The target was the PhiH1 repressor-like protein from Halobacteria.

Target sequence: MRLSGDFMVICDERILEYLSENETGTPKQMEDSGLVRFSRSYITQRAKVLLNHGMLRHLGNGVYTLSEEGQQYLDGELDAATLEPKEE

Starting nanobody, numbered sequentially along the chain: EVQLVESGGGLVQPGGSLTLSCAASGFTFSDYDMAWYRQAPGKKRELVAFIFTSGRTVYMDSVKGRFTISRDNAKNSVYLQMNSLRAEDTAVYYCAALGRSSDEYSWGQGTLVTVSS

This is the structural model for those sequences.
Amino acid sequence: MRLSGDFMVICDERILEYLSENETGTPKQMEDSGLVRFSRSYITQRAKVLLNHGMLRHLGNGVYTLSEEGQQYLDGELDAATLEPKEE
Amino acid sequence: EVQLVESGGGLVQPGGSLTLSCAASGFTFSDYDMAWYRQAPGKKRELVAFIFTSGRTVYMDSVKGRFTISRDNAKNSVYLQMNSLRAEDTAVYYCAALGRSSDEYSWGQGTLVTVSS
């Protein structure tokens, strides 16, 4: 069972699942796949939120992958409520 | 201070192989994710391969099955084995390091790989 944090919304789950299946992805690729059924701009916004909570790594040129924490969340091994956003 | 020194670049024919090495110093190597990026003339620097502290690896589709990233924490080194090289692999290859909670990469100076007959 996944233990989501208060910051999380349904788009976040689709992003994490996409990256678990595909290893890497851009918001454009996620949108084009039909698997993350939100606008590209909204996917971009949510990917940045996930990055700021340590659930993704940004690999450059808009490409993301799961961090270790992101994978642990999907596996039910991490309570996302314990994650804090990075200060900017 | 973080230092990354690439070596192993050179001229190789299509279909050939080459091993790149990156020696790291100035940080606790086992705490850093490591990567190889490349930049061809007139193009943006792009990821080639990424290796997490856990040993988990990620490859761009264009190199899957041909390139292998590895790390040796005892030698503070990361490697890129490149097989079945193609002309489009010609680029300057950069070693990169990323701290566990950082969005900022540290970069090496690069090593040139030229694939040409």

All structures here were computer models, and the binding outcomes were predicted from them rather than measured.

The first mutant, p.Arg100Pro in the binder's CDR3, was predicted to bind about as well as the starting design, which remained the parent. The backbone of Arg100 had hydrogen-bonded to target Arg57, whereas proline made no lasting contact, so that bond appeared dispensable.

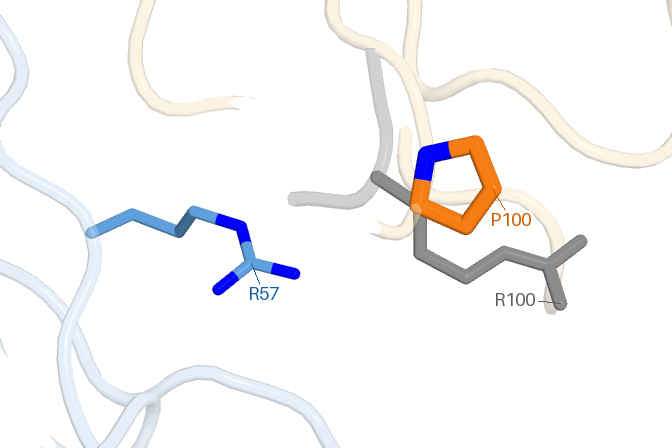
Binder p.Arg100Pro beside target Arg57, with the old side chain in gray, the new one in orange and the target in blue. In every panel, a dashed line is a polar contact in that particular model; the discussion ignores those that don't recur across predictions.

In CDR2, p.Phe52Leu was favored by the calculation and became the parent. Phenylalanine had rested against target Arg57 and Ser67, while the smaller leucine lay against Ser67 and Glu68. Target Arg57 gained packing from binder Phe50 and Leu98 and a hydrogen bond from the Gly99 backbone, although binder Arg45 lost its backbone bond to target Asn61. Removing the ring may have let the binder close more snugly around Arg57.

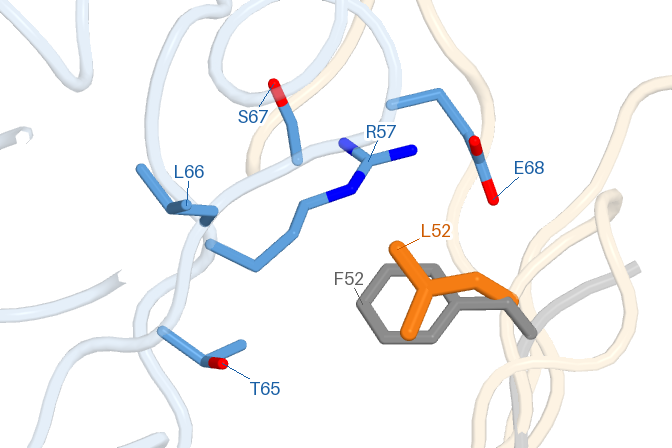
Binder p.Phe52Leu with target Arg57, Ser67 and Glu68.

Nearby in CDR2, p.Phe50Trp was predicted to bind far worse. Phenylalanine had touched target Arg57 and Leu59, but tryptophan kept only Leu59, and binder Leu52 and Leu98 lost their packing too. The larger ring probably disturbed a closely fitted patch.

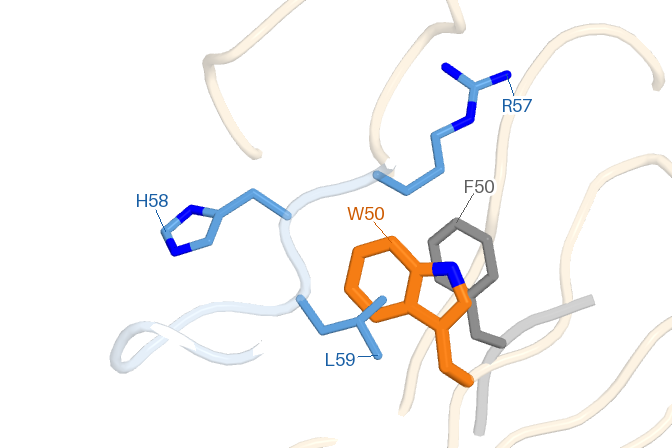
Binder p.Phe50Trp with target Arg57, His58 and Leu59.

The calculation strongly disfavored p.Leu98Asp in CDR3. Leucine had lain against target Arg57 and bonded to it through the backbone, and the mutant could not be placed reliably on the target. An acid might seem a natural partner for arginine, but arginine also offers a flat face and a hydrocarbon stem, which a nonpolar side chain probably covered better.

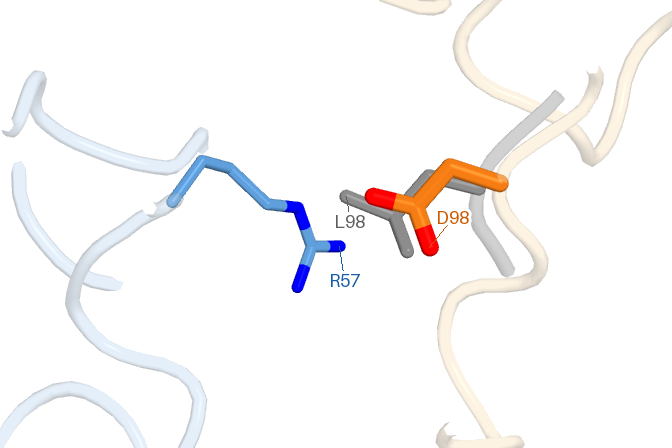
Binder p.Leu98Asp beside target Arg57.

The CDR1 substitution p.Asp33Asn was also predicted to bind far worse. Aspartate had formed a salt bridge with target Arg57, and with asparagine no convincing complex emerged. Because these side chains are nearly the same size, the negative charge was the likely requirement.

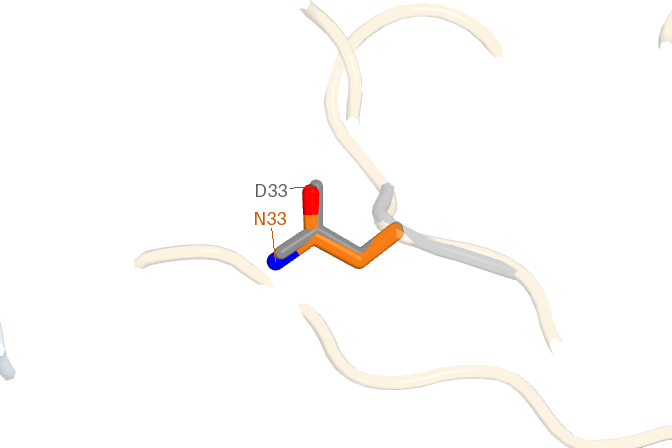
Binder p.Asp33Asn, with the parent superimposed on the mutant's pose.

With p.Thr57Lys in CDR2, predicted binding was essentially unchanged, and the parent was kept. Neither side chain engaged the target consistently, which may explain the tolerance. Elsewhere, binder Asp33 came near the like charge of target Glu68, and binder Ser102 lost its backbone bond to target Lys86, at no evident net cost.

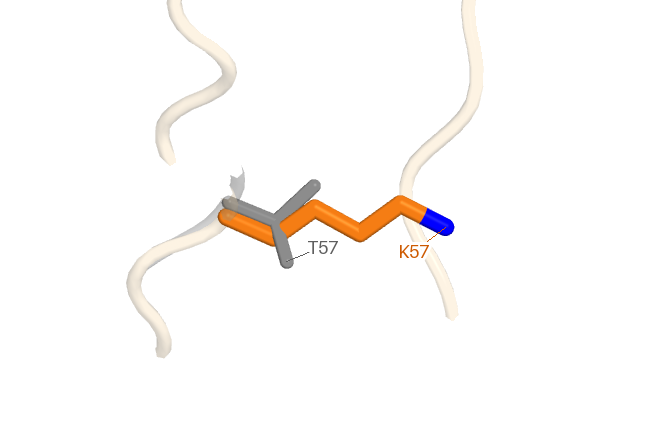
Binder p.Thr57Lys, with no target residue near enough to draw.

Back in CDR3, p.Arg100Leu was heavily disfavored by the calculation. In this parent Arg100 formed a salt bridge with target Glu69, and the leucine mutant had no well-defined binding position. The lost charge was a doubtful explanation, since proline had been tolerated here in the starting design, and the contacts alone did not account for the difference.

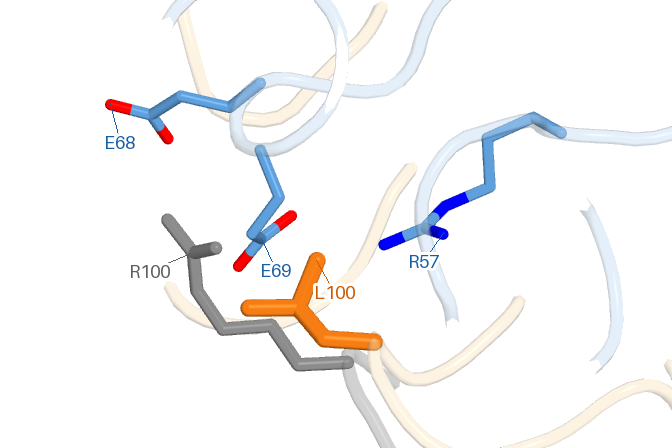
Binder p.Arg100Leu with target Arg57, Glu68 and Glu69.

The CDR2 mutant p.Arg56Lys was predicted to bind much worse. Arginine had hydrogen-bonded to target Thr65 and the backbone of Leu66, while lysine left the arrangement of the complex uncertain. Positive charge was preserved, so the reach and branched hydrogen-bond donors of the guanidinium group seemed to matter.

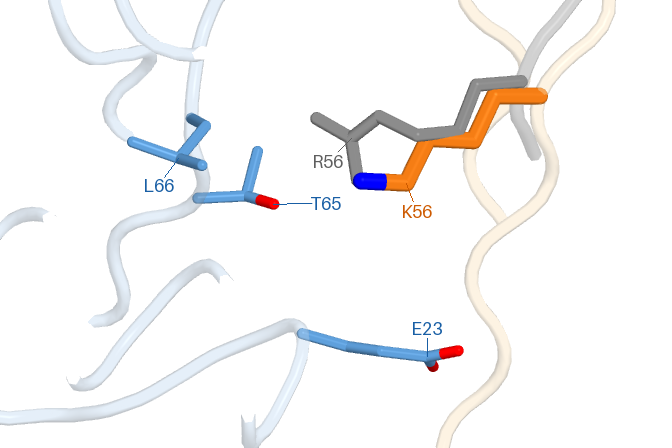
Binder p.Arg56Lys with target Glu23, Thr65 and Leu66.

Next, p.Leu98Glu in CDR3 was strongly disfavored by the calculation. Leucine's contacts with target Arg57 again gave way to an unreliable model. A longer acid did not rescue the position, which suggested that charge or polarity was the problem more than reach.

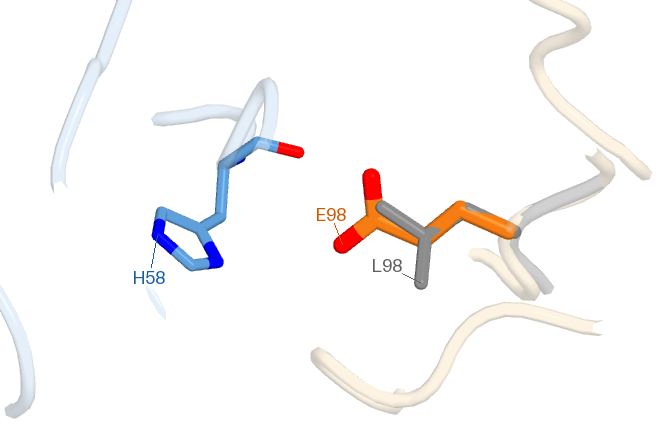
Binder p.Leu98Glu near target His58, with the parent superimposed on the mutant's pose.

Toward the end of CDR3, p.Tyr105Phe was predicted to bind worse. Tyrosine had hydrogen-bonded to the backbone of target His58, which phenylalanine only brushed. Backbone bonds from binder Gly99 to target Arg57 and from binder Ser102 to target Lys86 also disappeared, so the hydroxyl may have helped anchor the whole loop.

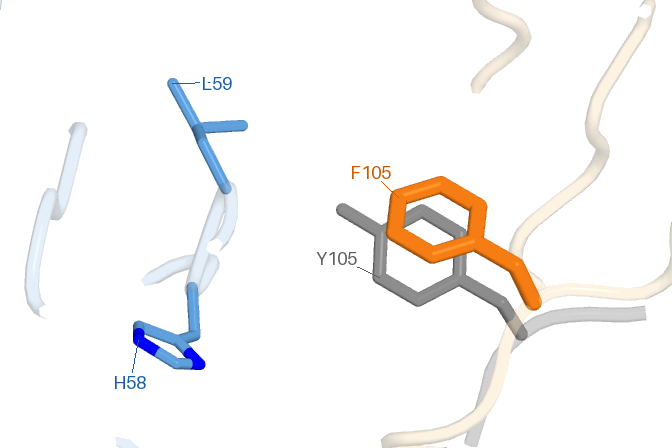
Binder p.Tyr105Phe with target His58 and Leu59.

For p.Asp103Gly, also in CDR3, the prediction was far worse binding. Aspartate had only grazed target Leu51 and Lys86, and glycine held no contact. Larger losses lay elsewhere: binder Phe50 and Gly99 let go of target Arg57, and binder Ser102 lost its bond to Lys86. Glycine's flexibility plausibly loosened the loop.

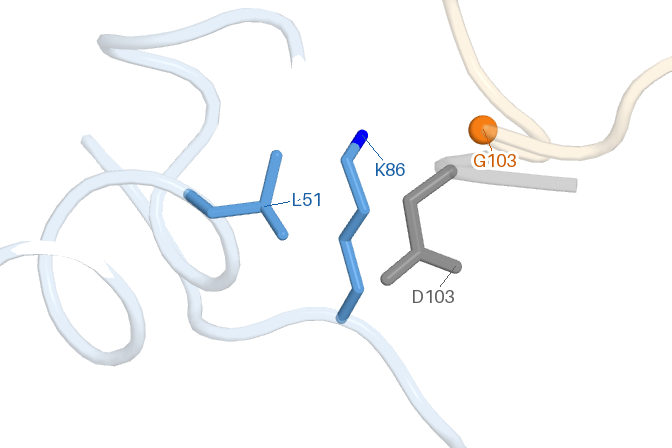
Binder p.Asp103Gly with target Leu51 and Lys86.

The calculation sharply disfavored p.Asp33Trp in CDR1. A bulky neutral ring replaced the salt-bridge partner of target Arg57, and no dependable complex resulted. Together with the asparagine mutant, this pointed to a need for the carboxylate.

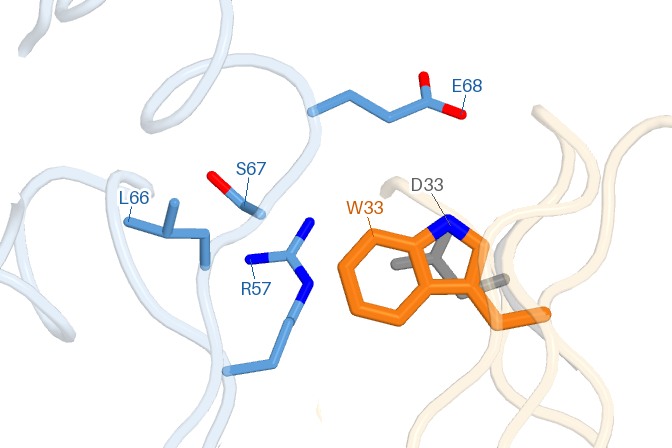
Binder p.Asp33Trp with target Arg57, Leu66, Ser67 and Glu68.

In CDR2, p.Thr53Asn was predicted to bind far worse. Both residues made only glancing contact with target Glu68, so their own contacts did not explain the result. However, binder Phe50 lost its packing against target Arg57, as did binder Leu52 against Ser67 and Glu68. The branched threonine may have supported the loop shape that positioned these neighbors.

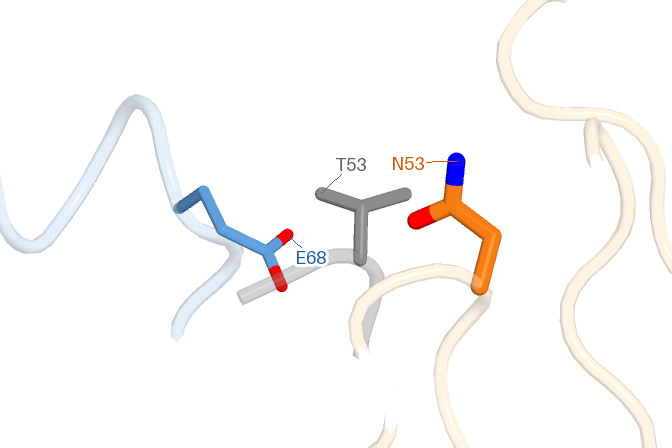
Binder p.Thr53Asn beside target Glu68.

The CDR3 substitution p.Gly99Glu was disfavored by the calculation. Glycine's backbone bond to target Arg57 vanished, and glutamate found no stable partner. Binder Arg100 traded its salt bridge with target Glu69 for packing against Arg57, while binder Phe50 and Ser102 lost their respective contacts with target Arg57 and Lys86. Fitting in a side chain probably rearranged the loop.

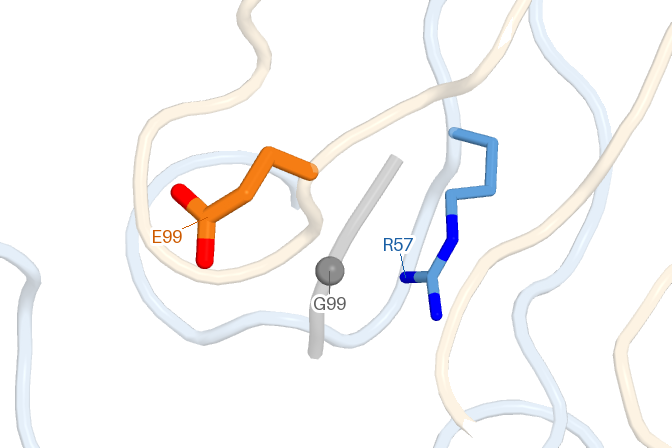
Binder p.Gly99Glu beside target Arg57.

Tried again, now alongside Leu52, p.Arg100Pro was predicted to bind better and became the parent. Proline gave up the salt bridge with target Glu69 and only skimmed Arg57, and binder Ser102 lost its bond to target Lys86. The contacts therefore did not explain the gain, though proline may have stiffened CDR3 in a useful shape. The same substitution had been neutral alongside Phe52, so its value depended on the background.

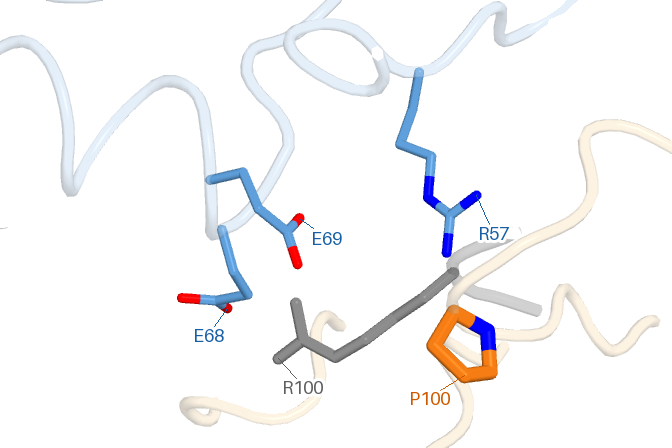
Binder p.Arg100Pro with target Arg57, Glu68 and Glu69.

In the same loop, p.Asp103Asn was favored by the calculation and was carried forward. In the proline-containing parent, Asp103 lay against target Leu51 and Lys86 and formed a salt bridge with the latter. Asparagine kept the packing but exchanged the bridge for a hydrogen bond to the Leu51 backbone, and binder Pro100 gained a backbone bond to Lys86. An amide can donate to a backbone carbonyl as a carboxylate cannot, which may have outweighed the lost charge.

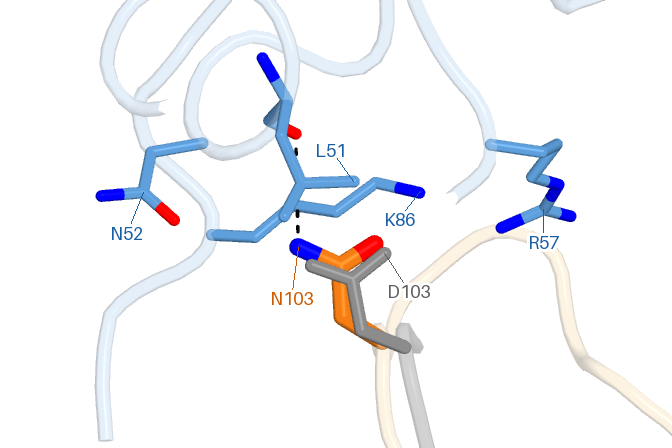
Binder p.Asp103Asn with target Leu51, Asn52, Arg57 and Lys86.

Against this parent, p.Tyr105His in CDR3 was predicted to bind worse. The hydrogen bond to the backbone of target His58 dwindled to a faint contact, as it had with phenylalanine. Histidine can form hydrogen bonds, but it presumably could not reach as far as the tyrosine hydroxyl.

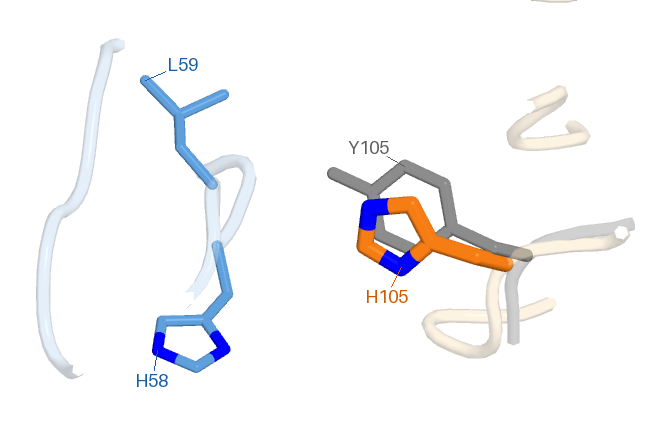
Binder p.Tyr105His with target His58 and Leu59.

The CDR2 mutant p.Arg56Trp was strongly disfavored by the calculation. Without arginine's bonds to target Thr65 and the Leu66 backbone, the binder found no trustworthy placement. Like lysine, tryptophan apparently could not reproduce the guanidinium geometry.

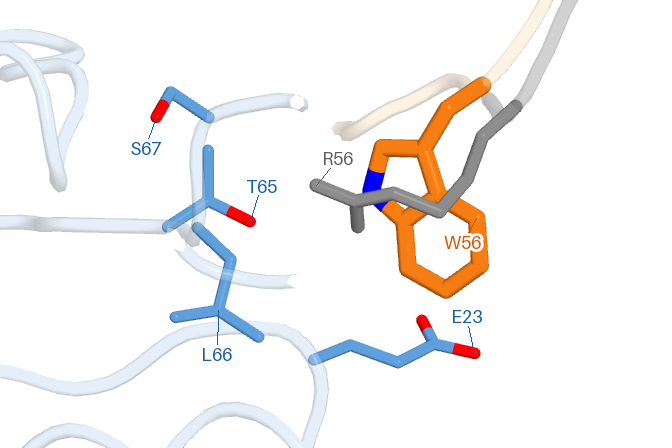
Binder p.Arg56Trp with target Glu23, Thr65, Leu66 and Ser67.

The best design overall was p.Phe52Leu/p.Arg100Pro/p.Asp103Asn. It was predicted to bind far better than the starting nanobody, and its interface was modeled with confidence.

Final sequence: EVQLVESGGGLVQPGGSLTLSCAASGFTFSDYDMAWYRQAPGKKRELVAFILTSGRTVYMDSVKGRFTISRDNAKNSVYLQMNSLRAEDTAVYYCAALGPSSNEYSWGQGTLVTVSS

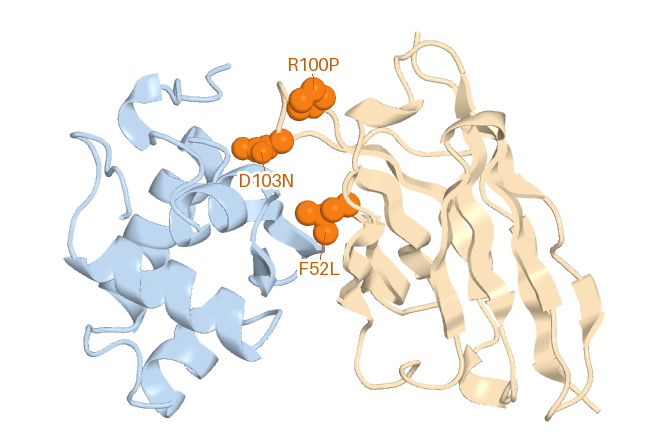
The final complex, with the target in pale blue, the binder in pale orange and the side chains of p.Phe52Leu/p.Arg100Pro/p.Asp103Asn as orange spheres.

Taken together, the predictions favored a binder that surrounded target Arg57 with an acid at position 33, nonpolar packing from Phe50 and Leu98, and backbone hydrogen bonds from CDR3. They also favored polar side chains able to reach the target's backbone: arginine at binder position 56 for Leu66, asparagine at 103 for Leu51, and tyrosine at 105 for His58. Binder Tyr37 and Leu47 contacted target Leu59 but were never varied. Leucine suited binder position 52, against target Ser67 and Glu68, and with it in place proline suited position 100.

The calculations argued against neutral replacements at binder position 33, extra bulk at 50, acids at 98 or 99, leucine at 100, and substitutes for Arg56 or Tyr105 that kept only their charge or aromatic character. They also favored keeping Thr53 and avoiding glycine at 103, probably because even residues with little direct contact helped hold the binding loops in shape.